# A nanobody against a Bacteroidota PIN domain nuclease

The target was a PIN domain nuclease from Bacteroidota, possibly one domain of a larger protein. Its site combined an acidic helix end, a strand and neighbouring loops bearing phenylalanines and lysines.

Target sequence: MKDKIFIDSNVLIYLASEQDLKKKSIVTGLMDKHFTKIVISTQVLGELFTVLKRKTNLSSEEISQITIKYSDEFFVENIERQNFIKAIDLHLKYQFSYYDSLIIASALIANCKELYSEDMSHNQLIDKKLTIINPFRN

Starting nanobody: QVQLQESGGGLVQAGGSLRLSCAASGSSITRFFNTWYRQAPGKQREWVATMFRGGSTKYASSVEGRFTLSRDNAKNTVYLQMNSLKPEDTAVYYCNLDDGDDEYWGQGTQVTVSS

Predicted starting complex, target first:
Amino acid sequence: MKDKIFIDSNVLIYLASEQDLKKKSIVTGLMDKHFTKIVISTQVLGELFTVLKRKTNLSSEEISQITIKYSDEFFVENIERQNFIKAIDLHLKYQFSYYDSLIIASALIANCKELYSEDMSHNQLIDKKLTIINPFRN
Amino acid sequence: QVQLQESGGGLVQAGGSLRLSCAASGSSITRFFNTWYRQAPGKQREWVATMFRGGSTKYASSVEGRFTLSRDNAKNTVYLQMNSLKPEDTAVYYCNLDDGDDEYWGQGTQVTVSS
């Protein structure tokens, strides 16, 4: 069984939109490399919906189709009480914002080895289990 | 509990066809990714094809154009149609269902393609 990866909304937005075609190409390659082992969460889906509505001229119907498609094609971690509790622990331990801590908590609970995010520290190892990676840095 | 019953393997001459079936009980097949893997003697298990929960599919380059996944939701069964079979397709084929938390595996079904 191959290790799972977690994709943050700030990376997934480049797959879902055409605002930056170079970054879209990079994320497409990441998805192809790691197919069948990609995890997101209900938080990521909600954030993606909101950002697409704000940053694009796509209709709510088109955005709904995109986000439902991703919910079918990726594994989806549901945000539950244990995710919240873990997020609080991470916030206190590492000083990430609460919502960043909830992303990290969800990746840990889903047993991912890598978390792909644009806005967090590249190559930071969390709890000796999860490496945060910015896919746009070398 | 989810249970899988595989069928459809056998011996076939090169150029022939087989259809593998993977019948599930205990949960709807549409809740899972369905993946077929295969393992030849002395080799590592390799990915063959995946059907995602929404019904879209992806194939290994070695089988694309020759193999087709389908499913029948009323029978709760996934099929792997294998056409234009080659001796290098000889392997034990395994059905896998995965919902991200739990995986379920079939027992494997032998496919042997003679030259």

Nothing was measured experimentally; structures and binding effects alike were computational predictions. Numbering runs sequentially along each chain, without an antibody scheme. Every mutation was in the binder and was made on the reference, the best design so far.

## CDR1 and CDR2 around target Glu73 and Phe75

Trial 1 was Phe52→His/Ser56→Ile. In CDR2, Phe52 had rested against target Glu73, and Ser56 had hydrogen-bonded to it. The variant was predicted to bind far less avidly than the reference. No reliable pose emerged to explain why.

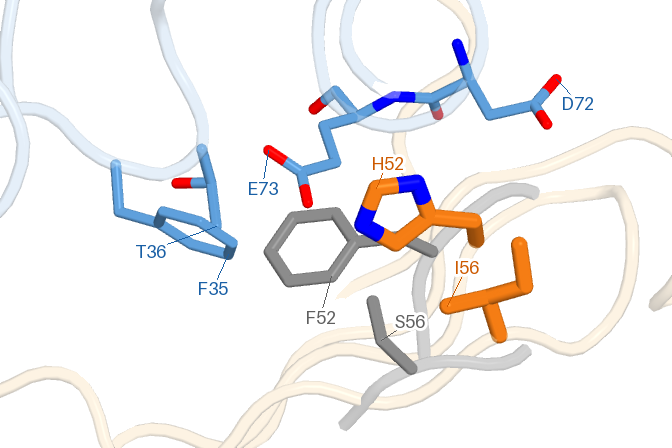
Phe52→His/Ser56→Ile, with old side chains gray, new ones orange, and target Phe35, Thr36, Asp72 and Glu73 blue. Throughout, dashed lines are the polar contacts of just the one model drawn; a bond that most other predictions lack is treated as absent in the text.

Trial 2, Phe33→Trp/Phe52→Arg, changed the same ring along with CDR1's Phe33, which lay against target Thr36, Glu73, Phe74 and Phe75. The modelled hold loosened greatly. The binder found no convincing placement, leaving the cause unresolved.

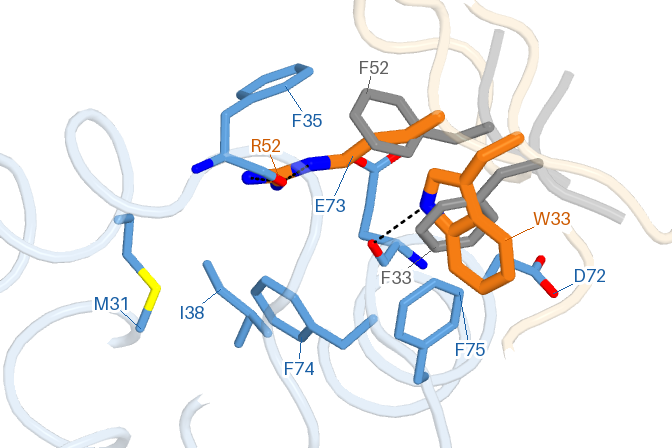
Phe33→Trp/Phe52→Arg near target Phe35, Glu73, Phe74 and Phe75.

In trial 3, Phe52→Leu/Asp98→Gly replaced the ring beside target Glu73 and a CDR3 aspartate touching target Phe75. The variant was expected to bind much less tightly. Again the pose was uncertain. Replacing Phe52 was the common thread so far, hinting that its ring mattered.

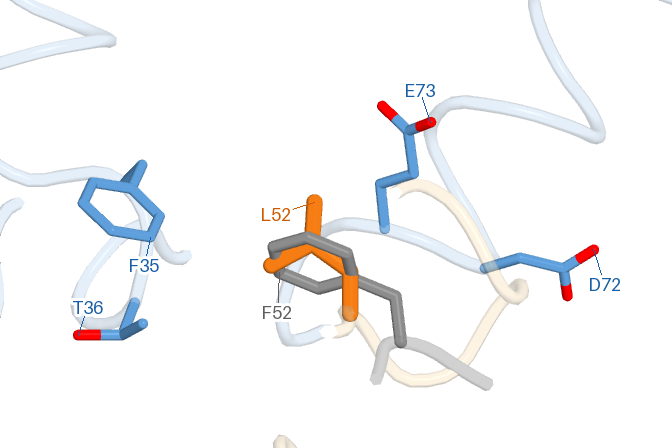
Phe52→Leu beside target Phe35, Thr36, Asp72 and Glu73.

Trial 4, Phe33→Leu/Arg53→Asn, altered the CDR1 ring and an arginine that touched target Asp72 and hydrogen-bonded to the target backbone at Ser71 and Phe74. It yielded a looser predicted binder. The pose shifted, bringing binder Gly54 and Gly55 into backbone hydrogen bonds with Asp72, while Asn53 made only glancing contact. Leu33 reached just target Thr36 and Phe75, suggesting that leucine covered this patch less well than a flat ring.

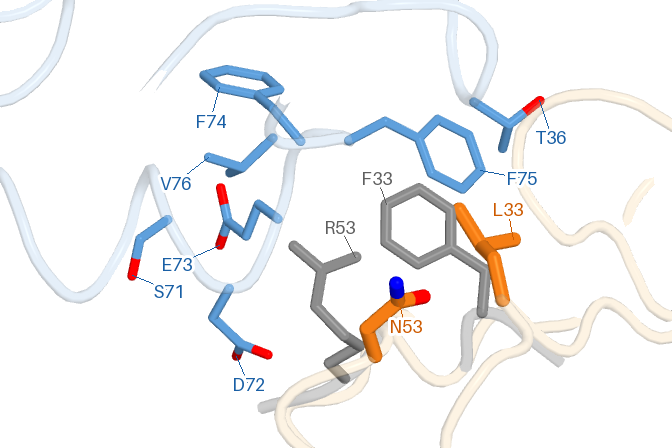
Phe33→Leu/Arg53→Asn with target Thr36 and Ser71 through Val76.

Trial 5, Ile29→Leu/Phe33→Tyr, changed a residue with no lasting target contact and added a hydroxyl to the ring against target Phe75. The result was computed to be a looser binder than the reference. Tyr33 kept the ring's contacts and hydrogen-bonded to the target backbone from Glu73 to Phe75, while binder Thr50 left target Thr36. Those bonds may not have repaid the cost of stripping water from the hydroxyl, though Leu29 could also have contributed.

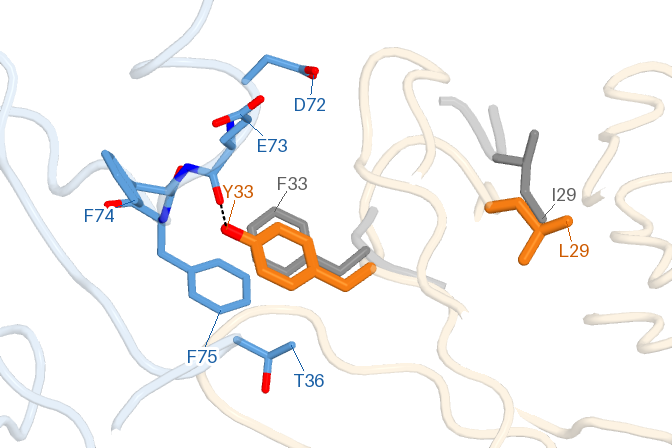
Ile29→Leu/Phe33→Tyr with target Thr36 and Asp72 through Phe75.

## The CDR2 turn at target Asp72

Trial 6, Arg53→Gly/Gly54→Ser, removed the arginine bonded to the target backbone and replaced a glycine that grazed target Asp72. The variant was predicted to bind more avidly and became the reference. Ser54 hydrogen-bonded to Asp72 through both backbone and side chain, binder Ser56 joined it, and framework Tyr37 bonded to target Thr36. Small hydroxyl donors suit a carboxylate, which probably helped, although Gly53 may also have eased the turn.

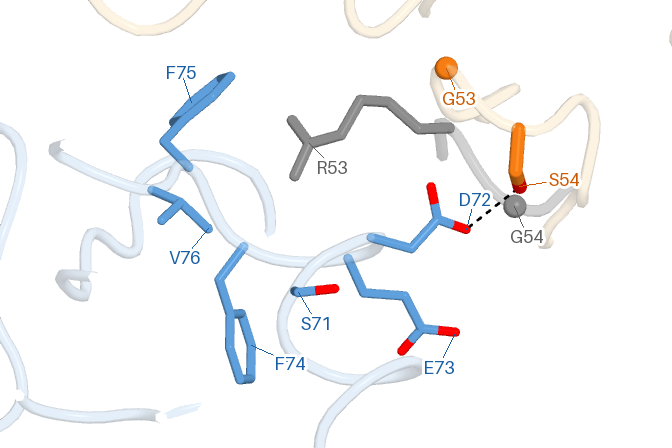
Arg53→Gly/Gly54→Ser alongside target Ser71 through Val76.

Trial 7, Ser54→Gly/Asp101→Asn, removed that new hydroxyl and neutralised a CDR3 residue lightly touching target Lys4. The predicted hold loosened. Gly54 kept only the backbone bond to target Asp72, Asn101 skimmed target Lys4 and Asn111, and binder Tyr37 lost its bond. This fitted a useful role for the serine without isolating it.

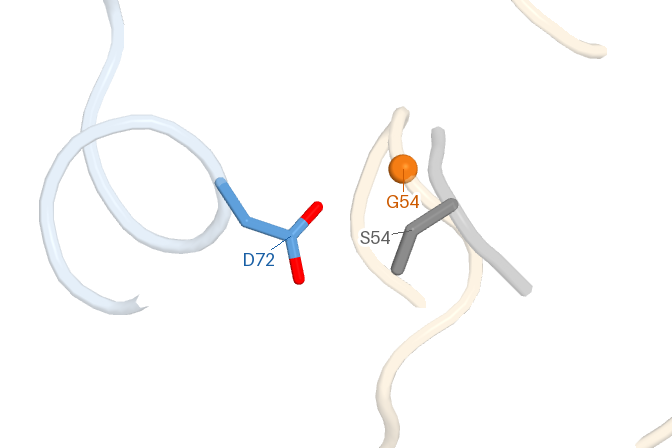
Ser54→Gly next to target Asp72.

Trial 8 was Ser56→Tyr/Gly100→Ala. Ser56 had hydrogen-bonded to target Asp72, and the Gly100 backbone to target Lys4. The variant was expected to bind far less tightly. With no trustworthy pose, crowding at either small residue remained only a guess.

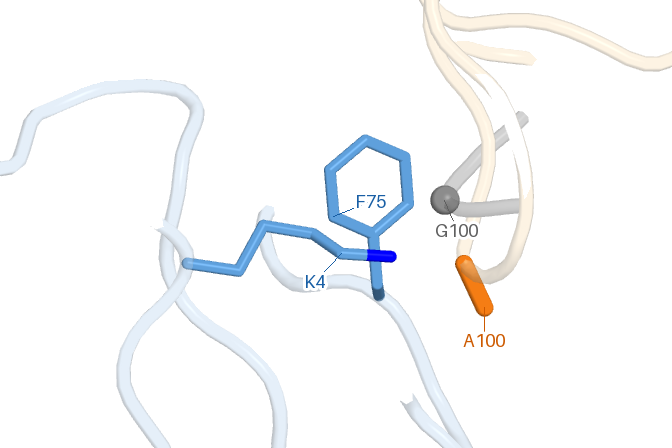
Gly100→Ala near target Lys4 and Phe75.

Trial 9, Ser56→Lys/Asp98→Val, replaced the same serine and an aspartate that now paired with target Lys37 while touching target Phe75. It yielded a much looser binder in the model. Lys56 formed a salt bridge with target Asp72, but binder Ser54 lost its backbone bond there, and Val98 kept only Phe75. The new charge pair apparently could not make up for the lost polar contacts.

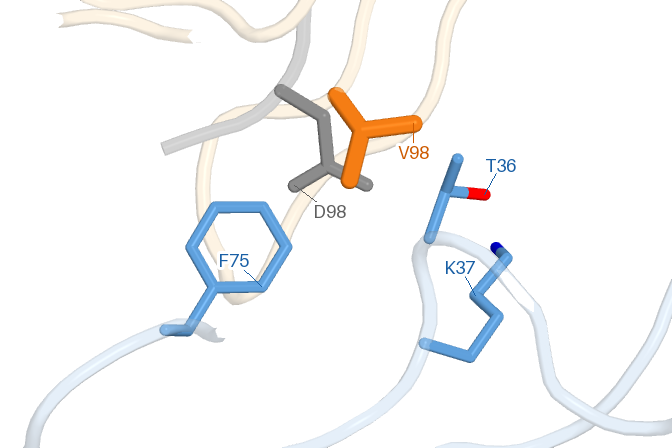
Asp98→Val among target Thr36, Lys37 and Phe75.

## CDR3 along the target strand

Trial 10, Gly53→Arg/Asp99→Tyr, changed residues that merely brushed target Asp72 and Phe75, respectively. The result was a tighter predicted binder, which became the reference. The restored Arg53 still made little contact, but Tyr99 lay against Phe75 and hydrogen-bonded to the backbone of target Val76. Binder Asp101 gained a salt bridge to target Lys4 and a hydrogen bond to target Asn111. Tyrosine seemed the likelier contributor, offering a ring to the phenylalanine and a polar partner to the strand.

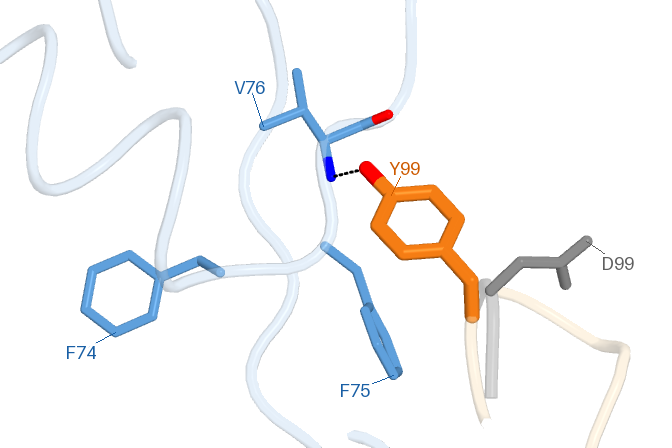
Asp99→Tyr beside target Phe74, Phe75 and Val76.

Trial 11, Ser54→Gln/Tyr99→His, exchanged the serine on target Asp72 and the tyrosine on the strand. The variant was predicted to bind far less avidly. Gln54 kept its backbone bond but made none through its side chain, His99 scarcely reached target Phe75, and binder Asp101 lost target Asn111. Glutamine was perhaps too long, and histidine too small and polar.

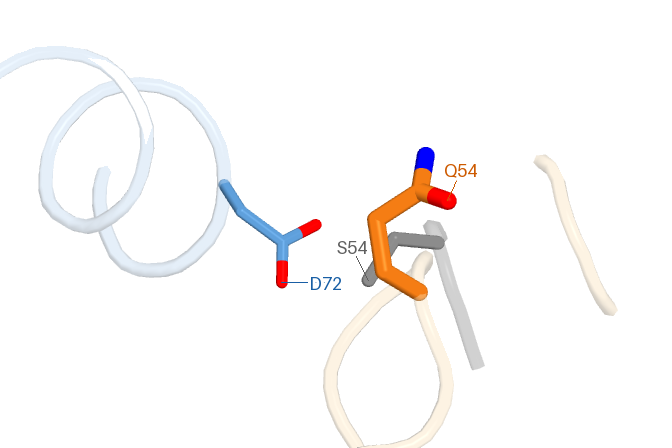
Ser54→Gln next to target Asp72.

## The aromatic patch and its flanking lysines

Trial 12 was Phe52→Lys/Asp98→Ser. Phe52 had covered target Asp72 and Glu73, and Asp98 had paired with target Lys37. The variant was expected to bind much less tightly. In a shifted pose, Lys52 formed a salt bridge with Glu73 and bonded to the target backbone at Phe35 and Glu73. Ser98 made no lasting contact, and binder Phe33 left target Glu73 and Phe74, suggesting that the new bonds came at the expense of aromatic packing.

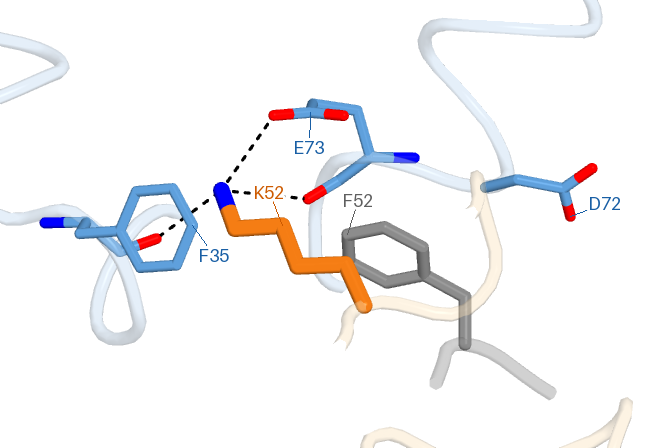
Phe52→Lys with target Phe35, Asp72 and Glu73.

Trial 13, Arg53→Asn/Asp98→Leu, changed the arginine grazing target Asp72 and the aspartate paired with target Lys37. It yielded a looser predicted binder. Asn53 remained peripheral. Leu98 touched Lys37 and target Phe75, but binder Glu103 also lost its bridge to Lys37, and binder Tyr37 and Gly100 lost their hydrogen bonds. Nonpolar contact seemed a poor substitute for that network.

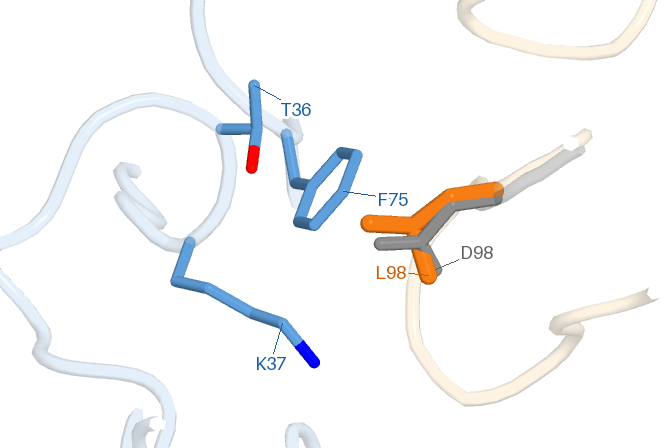
Asp98→Leu among target Thr36, Lys37 and Phe75.

Trial 14, Phe52→Lys/Asp98→Ile, again replaced the ring over target Asp72 and Glu73 and the partner of target Lys37. The result was computed to bind more loosely. Lys52 repeated its earlier contacts in a shifted pose, and Ile98 touched target Met1. Framework Trp47 left target Phe35, and binder Ser54 lost its backbone bond. The loss was smaller than in trial 12, so alongside Lys52, isoleucine appeared better tolerated than serine.

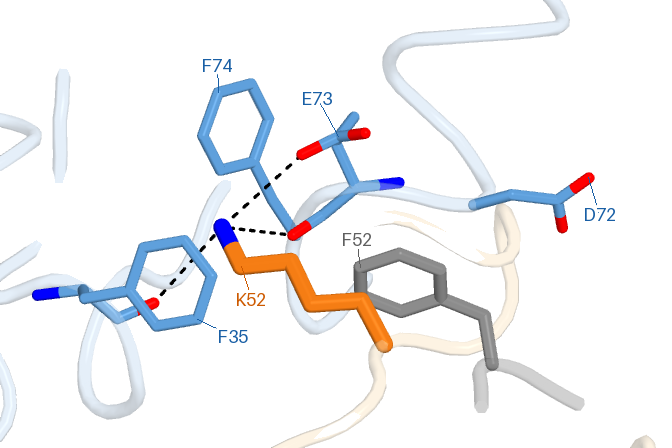
Phe52→Lys with target Phe35, Asp72, Glu73 and Phe74.

Trial 15 was Lys58→Arg/Asp101→Asn. Lys58 had leaned on target Phe35, while Asp101 engaged target Lys4 and Asn111. The variant was predicted to bind about as well as the reference, which was retained. Arg58 still touched Phe35, and Asn101 hydrogen-bonded to Lys4, Asn111 and the backbone of target Ile109, plausibly compensating for the salt bridge.

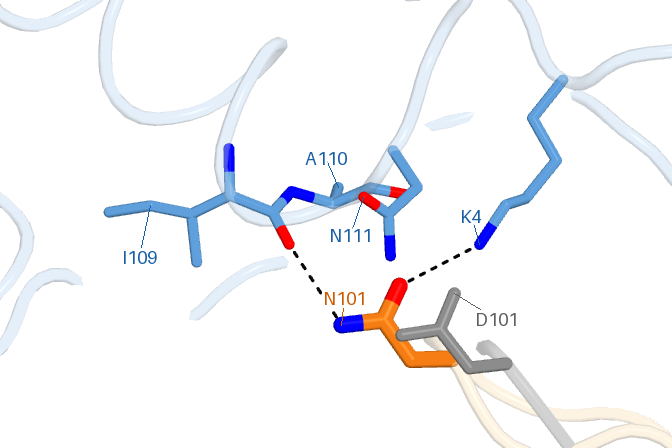
Asp101→Asn near target Lys4, Ile109, Ala110 and Asn111.

Trial 16, Phe33→Pro/Phe52→Pro, replaced the rings that together spanned target Asp72 through Phe75. The modelled hold loosened greatly, and no dependable pose was found. Proline lacks both an aromatic face and a backbone NH, so packing and local structure may both have suffered.

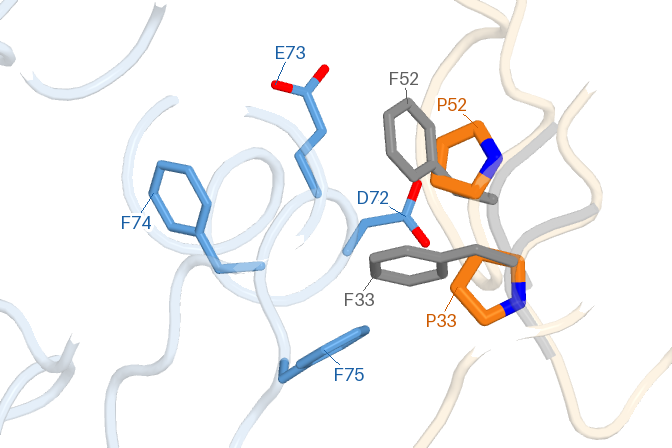
Phe33→Pro/Phe52→Pro laid onto the reference's pose, with target Asp72 through Phe75.

## The interface as a whole

The best design came from trial 10 and differed from the start only by Gly54→Ser/Asp99→Tyr. It was predicted to bind more tightly than the starting nanobody, with moderate confidence in its interface.

Final sequence: QVQLQESGGGLVQAGGSLRLSCAASGSSITRFFNTWYRQAPGKQREWVATMFRSGSTKYASSVEGRFTLSRDNAKNTVYLQMNSLKPEDTAVYYCNLDYGDDEYWGQGTQVTVSS

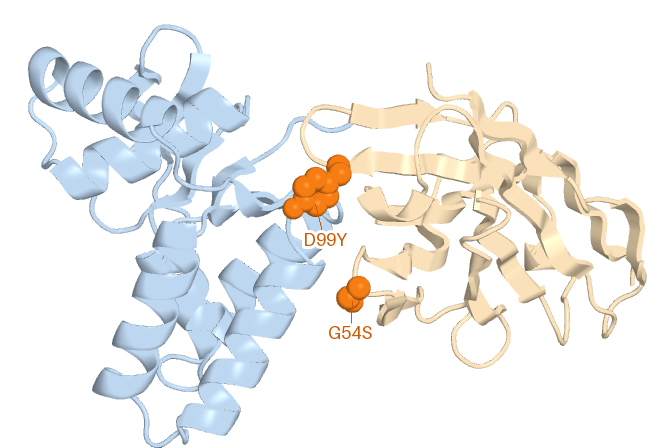
The final complex, with the target pale blue, the binder pale orange, and the changed side chains, Ser54 and Tyr99, as orange spheres.

Because mutations came in pairs, preferences at single positions remained inferences. The predictions favored phenylalanines at binder positions 33 and 52 over target Asp72 through Phe75, small hydrogen-bond donors at 54 and 56 around Asp72, and tyrosine at 99 against target Phe75 and Val76. They also favored keeping binder Asp98 opposite target Lys37, and binder Gly100 beside target Lys4. Position 53 accommodated glycine or arginine, 58 lysine or arginine, and 101 aspartate or, with Ser54 and Arg58 present, asparagine.

The predictions disfavored variants that replaced the aromatic residues, enlarged the serines or Gly100, or removed the charge at 98, even when new hydrogen bonds or salt bridges appeared in exchange.